The target is a DUF4327 family protein from Cyanophyceae.

Target sequence: MTQQVTQQVAHPMVKLQRKVSTLVESKILKPSDSIWKIAFLYEDEWPYWKEELTDFGFSMQDPVQDLLVVEAWDDEEE

Starting minibinder sequence: SPEEEEIKARLRAEIIELLSEIESMLIEEGAEDEEIYSLISQLIGAARRRDKEALSDLMNRFLEEVIDYTGKGGSPKLRAKIMELMDADDALRQ

Predicted complex (target, then binder):
Amino acid sequence: MTQQVTQQVAHPMVKLQRKVSTLVESKILKPSDSIWKIAFLYEDEWPYWKEELTDFGFSMQDPVQDLLVVEAWDDEEE
Amino acid sequence: SPEEEEIKARLRAEIIELLSEIESMLIEEGAEDEEIYSLISQLIGAARRRDKEALSDLMNRFLEEVIDYTGKGGSPKLRAKIMELMDADDALRQ
């Protein structure tokens, strides 16, 4: 087991992804709901998350499921 | 299918009703954003015309404006109605 350890700071969108996954498991959101619905569930953070999602290439009309399947949020600008 | 078209027609009628209710709430709250009122009018027109592309584009623009408004004010009642609109719009796009 290599012990290559770099500072691993979870991308902020991983936190959103986890929160949304929990809401889907709890049936508060459906995977087919649009990302817009998140705006009212996390109002304080929404301007930040909307900007990051848009920069990544999401439309707010995309289904929540598209957010949940993202495996890598990292970019070269870290 | 004829069944899908009937469901979509009911959803479009529901969206029009919700937009009218949201407009009334905005007026009662004294909202002065002319863009929001213009988008409501255009959305109702697009829904009546069954213009899917216009309805989608206008809904995105409207939600951006009205969510920004609710972040600076807006009542819990208004927020709940906007959530109903989102549900209907999501269902229409299925």

All structures and effects described here come from prediction rather than measurement and may not reflect real binding.

## Round 1: N60H

If N60H is made, the binder is predicted to bind the target much worse. Asn60, in the binder's third helix, hydrogen bonds to the target's Trp36 and Gln61 and rests against Gln61. With histidine there, the complex can no longer be modelled with confidence. The larger ring probably cannot reproduce the amide's bonding geometry, and Asn60 stays.

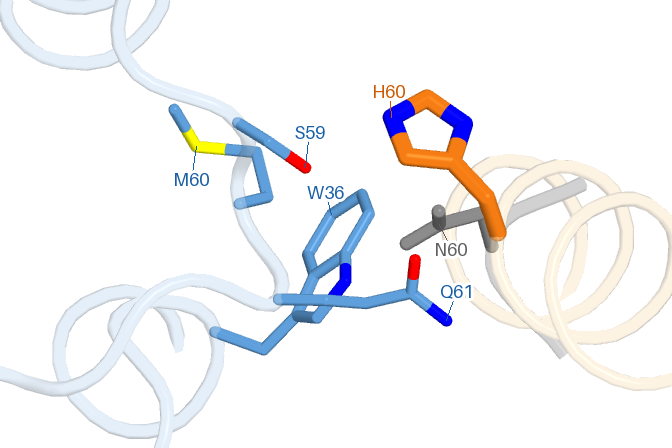
N60H beside the target's Trp36 and Gln61, with the old side chain in gray, the new one in orange and target residues in blue. Throughout, dashed lines are the polar contacts of just the one model drawn; the text counts only contacts that most of the models share.

## Round 2: D90P

The predicted binding outlook for D90P is negative. Asp90, in the binder's fourth helix, hydrogen bonds to both the backbone and the side chain of Ser34 in a target loop, although it lies near the like-charged Asp33. The proline variant yields no reliable binding arrangement. Proline cannot make these side-chain bonds and may also distort the helix, so Asp90 is kept.

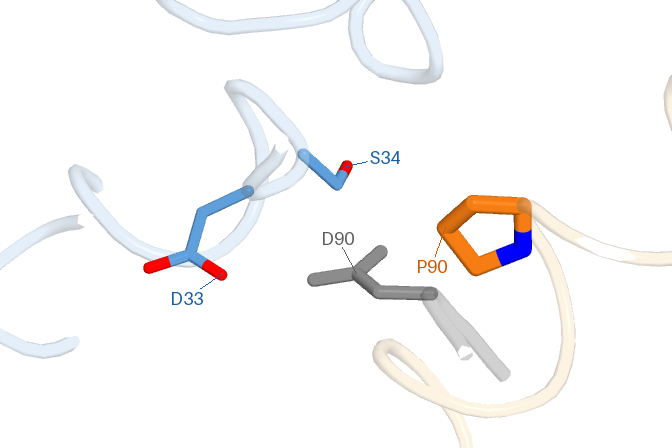
D90P with the target's Asp33 and Ser34.

## Round 3: D87W

In terms of predicted binding, D87W is a step backward from the best design so far. Asp87, in helix 4, forms a salt bridge with the target's Lys37 and sits near its Asp33. Tryptophan lies against both instead. The binder's Asp90 takes over the bridge and its Asn60 settles against Trp36, but its Met83 loses contact with Lys37. A bulky aromatic ring seems ill suited to this charged patch, and the mutation is dropped.

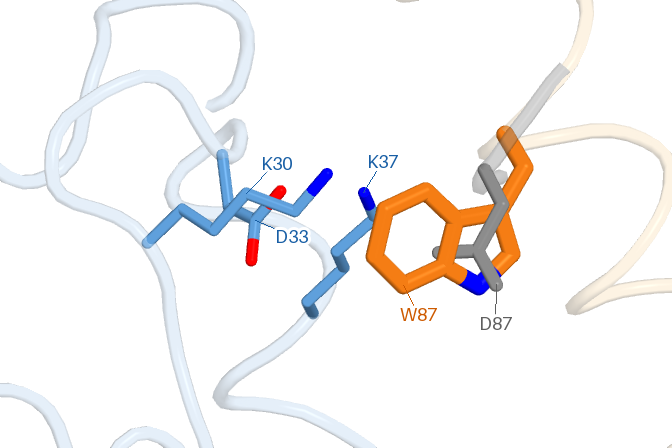
D87W with the target's Lys30, Asp33 and Lys37.

## Round 4: M83A

All told, the M83A variant is expected to bind the target no differently. Met83, in helix 4, lies against the target's Lys37 and Phe40, whereas alanine only grazes Phe40. The long side chain apparently contributes little despite its contacts. With no gain, the design keeps Met83.

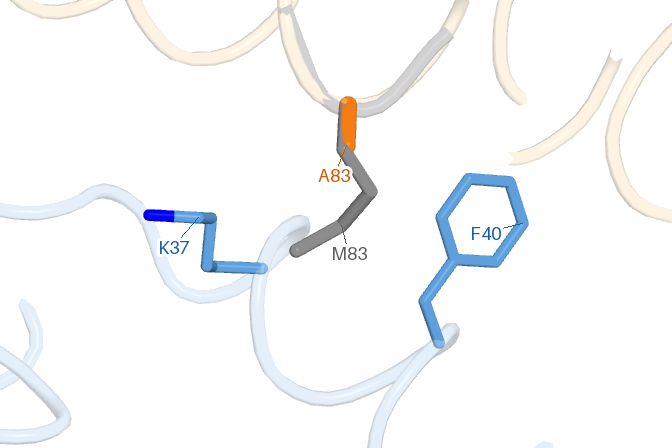
M83A with the target's Lys37 and Phe40.

## Round 5: R93N

Against the best design so far, R93N likely loses on predicted binding. Arg93, near the end of helix 4, leans on the target's Gln61, while the shorter asparagine makes no lasting contact. Elsewhere, the binder's Asn60 meets Trp36 and its Arg79 hydrogen bonds to the backbone of Phe40, without making up the difference. Reach probably matters here, and Arg93 stays.

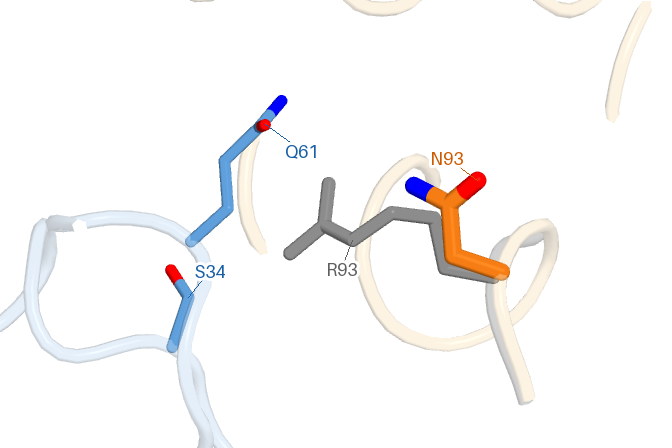
R93N with the target's Ser34 and Gln61.

## Round 6: D90Y

If D90Y is made, the binder is expected to bind the target far more weakly. Tyrosine replaces the helix 4 carboxylate that bonds to the target's Ser34, and the binder's placement becomes uncertain. Its hydroxyl can form hydrogen bonds, but at the far end of a large ring it is probably out of position for this loop. The mutation is discarded.

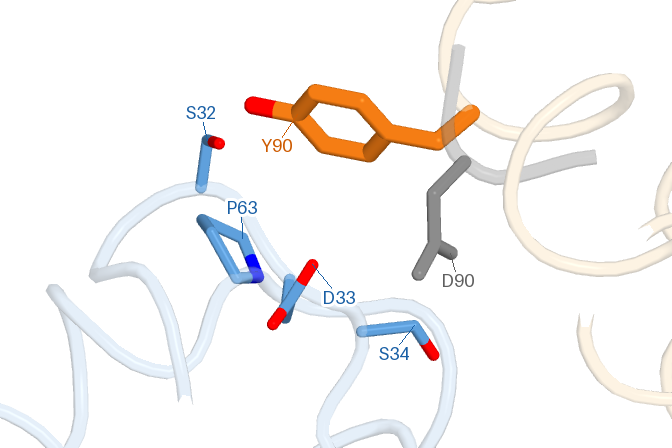
D90Y with the target's Ser32, Asp33 and Ser34.

## Round 7: A88V

For A88V, the computed binding outlook is neutral. Position 88 lies in the binder's helix 4, and neither alanine nor valine makes steady contact with the target. The slightly larger side chain seems to be tolerated away from the interface, but it adds nothing, and Ala88 remains.

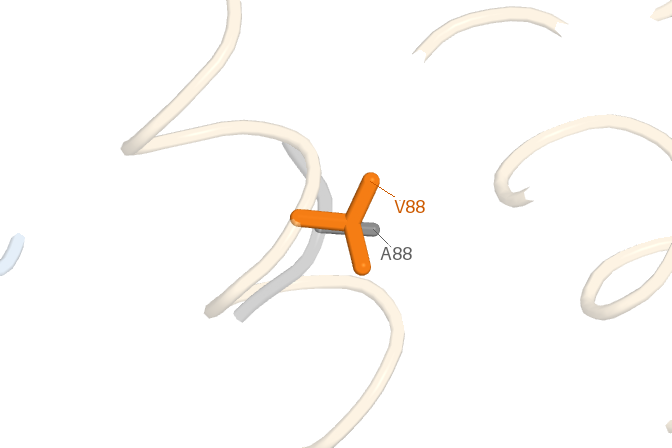
A88V, with no target residue near enough to be drawn.

## Round 8: M86F

In terms of modelled binding, M86F is a setback relative to the best design so far. Met86, in helix 4, nestles against the target's Trp36, Lys37 and Phe40. The phenylalanine variant gives no dependable model of the complex. Although it is also hydrophobic, its rigid ring may be too broad for the space beside the target's aromatic residues. It is not adopted.

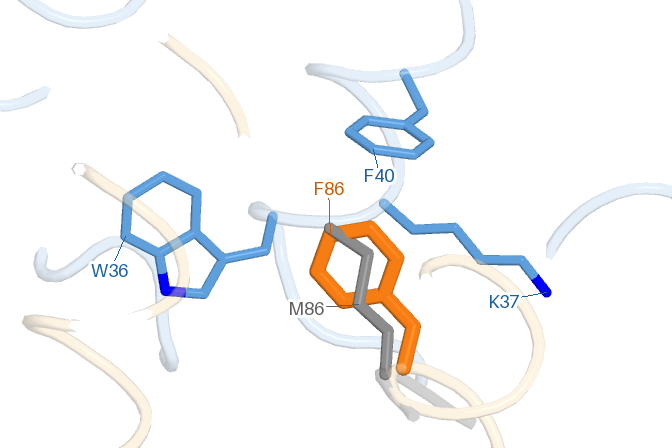
M86F with the target's Trp36, Lys37 and Phe40.

## Round 9: D90K

All told, the D90K variant is predicted to bind the target much more weakly. Lysine replaces the like charge near the target's Asp33 with an opposite one, yet no well-defined complex emerges. Proline, tyrosine and lysine all lack the short carboxylate at this helix 4 position, which suggests that its hydrogen bonds to Ser34 outweigh any repulsion from Asp33. Asp90 is retained.

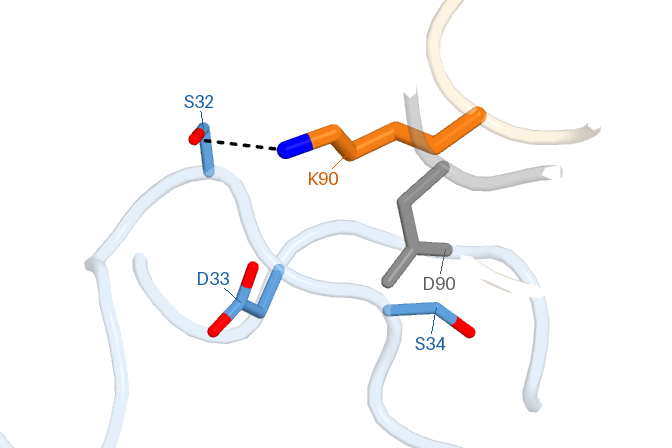
D90K with the target's Ser32, Asp33 and Ser34.

## Round 10: I67Q

Against the best design so far, I67Q likely wins on predicted binding. Ile67, in helix 3, touches the target's Trp36, Ala39 and Phe40. Glutamine keeps Ala39 and Phe40 and exchanges Trp36 for Trp46. The binder's Leu63 and Val66 also come to rest against Phe40, and its Thr70 gains a hydrogen bond to Glu43.

A longer side chain with a polar tip may suit this spot, where the target's hydrophobic surface meets the charged Glu43. I67Q is carried forward.

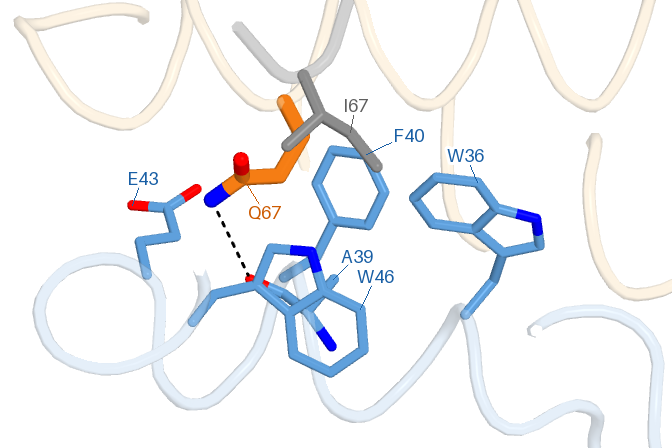
I67Q with the target's Trp36, Ala39, Phe40, Glu43 and Trp46.

## Round 11: M86I

If M86I is made, the binder is predicted to bind the target better than the best design so far. Isoleucine touches the same target residues as methionine at this helix 4 position, namely Trp36, Lys37 and Phe40, so the contacts alone do not explain the gain. A compact, less flexible aliphatic side chain may fit more snugly, which would also agree with the loss seen for phenylalanine. The design now carries both I67Q and M86I.

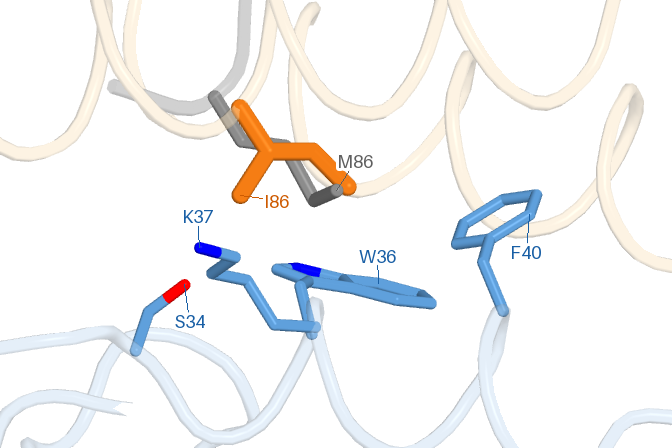
M86I with the target's Ser34, Trp36, Lys37 and Phe40.

## Round 12: L85I

The modelled binding outlook for L85I is unfavorable. Neither leucine nor isoleucine at this helix 4 position has a persistent contact with the target, so the interface offers no explanation. Branching closer to the backbone may disturb the binder's own packing. Leu85 stays.

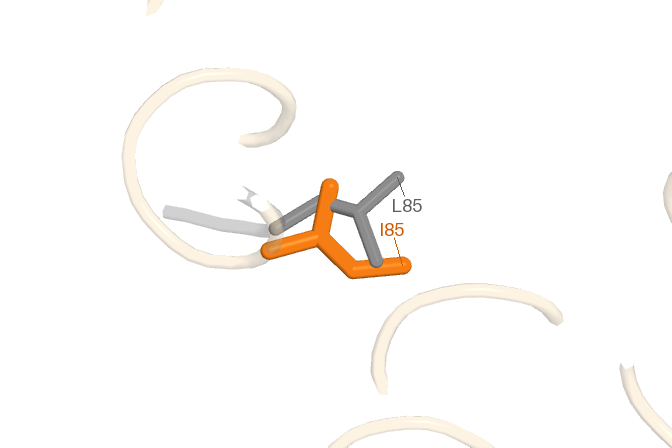
L85I, with no target residue close enough to be shown.

## Round 13: D87S

In terms of expected binding, D87S is neither a gain nor a loss relative to the best design so far. Serine replaces the salt bridge from helix 4 to the target's Lys37 with a hydrogen bond, and it removes the like charge near Asp33. These effects may offset each other, or a small polar group may be all the position needs. Asp87 is kept.

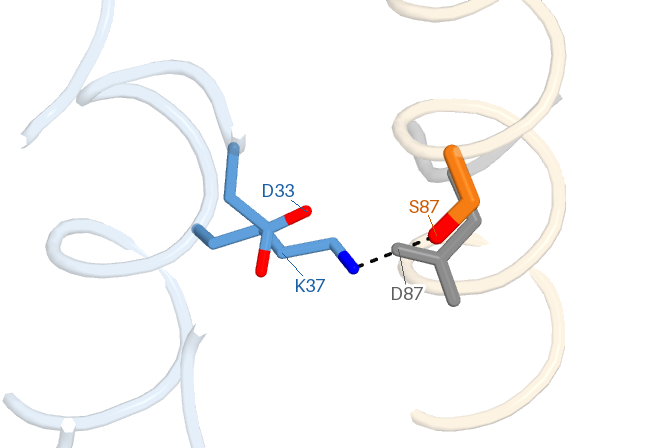
D87S with the target's Asp33 and Lys37.

## Round 14: Q67I

All told, the Q67I variant is computed to bind the target more weakly. This mutation restores the original helix 3 residue, now alongside Ile86. Isoleucine touches the target's Ala39, Phe40 and Trp46 just as glutamine does, so the contacts do not account for the difference. Reaching Trp46 is evidently not enough, and the benefit may lie in glutamine's polarity or shape. Gln67 remains.

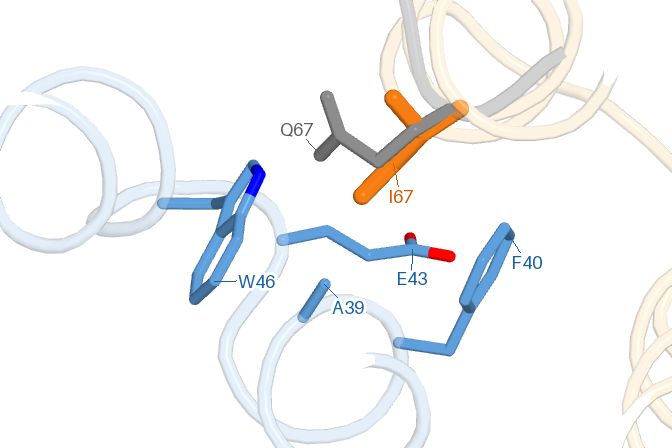
Q67I with the target's Ala39, Phe40, Glu43 and Trp46.

## Round 15: D87E

Against the best design so far, D87E likely loses on modelled binding. Glutamate preserves the salt bridge from helix 4 to the target's Lys37, lies against that residue and avoids the close approach to Asp33. However, the binder's Gln67 loses contact with Ala39. Since serine is tolerated here while tryptophan and glutamate are not, size appears to matter more than charge. The mutation is set aside.

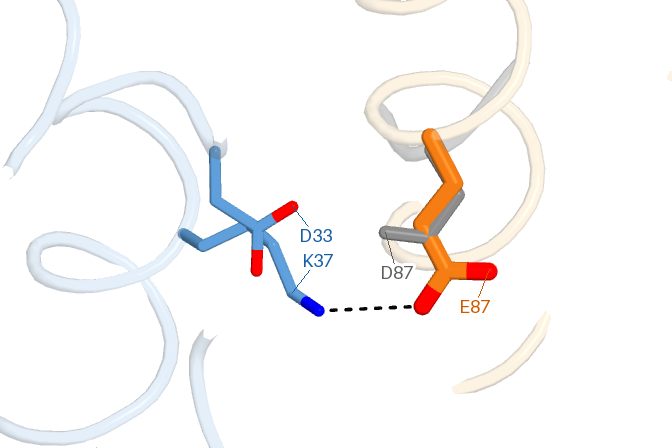
D87E with the target's Asp33 and Lys37.

## Round 16: M83L

If M83L is made, the binder is expected to bind the target about equally well. In the best design so far, Met83 of helix 4 touches the target's Leu41 as well as Lys37 and Phe40. Leucine gives up Leu41 and keeps the others, while the binder's Arg79 gains contact with Phe40. As with alanine, the result suggests a permissive position. Met83 stays.

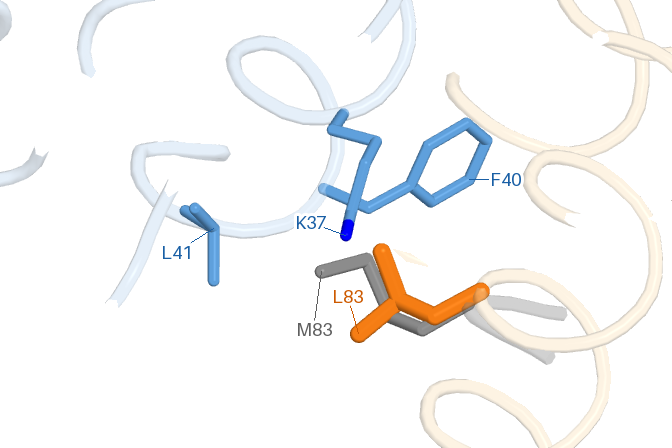
M83L with the target's Lys37, Phe40 and Leu41.

## Round 17: I82A

The predicted binding outlook for I82A is neutral. Ile82, in helix 4, rests on the target's Phe40. Alanine still reaches that ring, and the binder's Arg79 now touches it too. With several other binder residues surrounding Phe40, the bulk of isoleucine is probably dispensable. The design keeps Ile82.

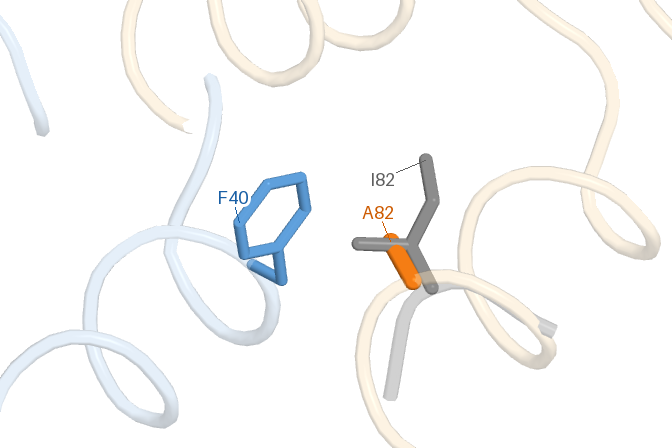
I82A with the target's Phe40.

## Round 18: E64D

In terms of computed binding, E64D is level with the best design so far. Glu64, in helix 3, lies against the target's Trp36 and Lys50 and forms a salt bridge with Lys50. The shorter aspartate keeps only the bridge, while the binder's Arg79 gains contact with Phe40. Side-chain length seems to matter little when the charge pair survives. Glu64 is retained.

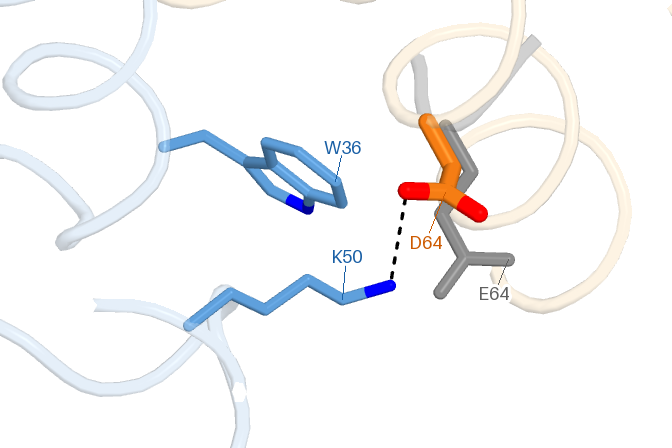
E64D with the target's Trp36 and Lys50.

## Round 19: L63Q

All told, the L63Q variant is predicted to bind the target far more weakly. Leu63, in helix 3, sits against the target's Trp36 and Phe40, and with glutamine the binder has no trustworthy position on the target. Burying a polar amide against these aromatic rings is probably costly, in contrast to the more peripheral position 67. Leu63 stays.

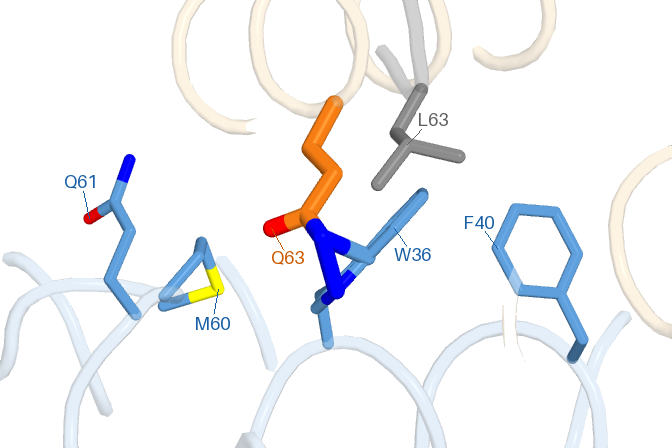
L63Q with the target's Trp36, Phe40, Met60 and Gln61.

## Final design

The best design overall carries I67Q and M86I. It is predicted to bind far better than the starting design, and its interface is modelled with confidence.

Final sequence: SPEEEEIKARLRAEIIELLSEIESMLIEEGAEDEEIYSLISQLIGAARRRDKEALSDLMNRFLEEVQDYTGKGGSPKLRAKIMELIDADDALRQ

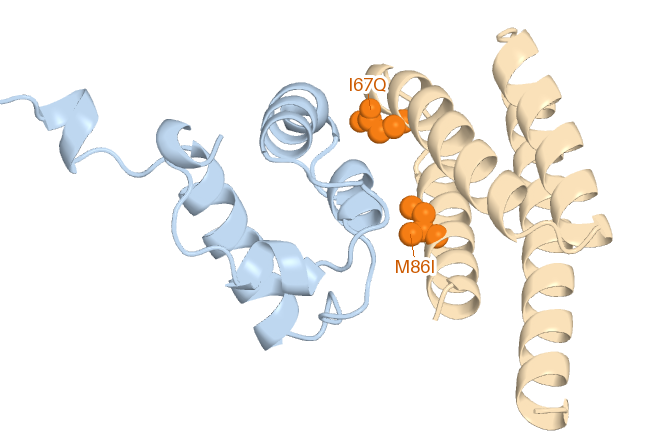
The final complex, with the target in pale blue, the binder in pale orange and the side chains that differ from the start as orange spheres.

## What the target wants from a binder

The predictions favor a binder whose helices 3 and 4 cover the target's Trp36 and Phe40 with aliphatic side chains. Leucine at binder position 63 and isoleucine at 86 serve this hydrophobic center, while glutamine is preferred to isoleucine at 67, toward its edge.

Around the center, they favor polar side chains of the appropriate reach: Asn60 for the target's Trp36 and Gln61, Asp90 for Ser34, and Arg93 for Gln61. Position 87 suits a short polar residue facing Lys37, and either acidic residue at 64 pairs with Lys50. The binder's Ser56 bonds to Gln61, its Thr70 and Arg79 engage Glu43, and its Val66 touches Phe40, but these positions remain untested. Positions 82 and 83 each tolerate a smaller hydrophobic residue.

The predictions argue against a polar residue at 63, rings at 60, 86 or 87, lengthening the side chain at 87 and shortening it at 93. They also disfavor replacing Asp90, even to complement the charge of the target's Asp33, and exchanging Leu85 for isoleucine, although it makes no steady contact with the target.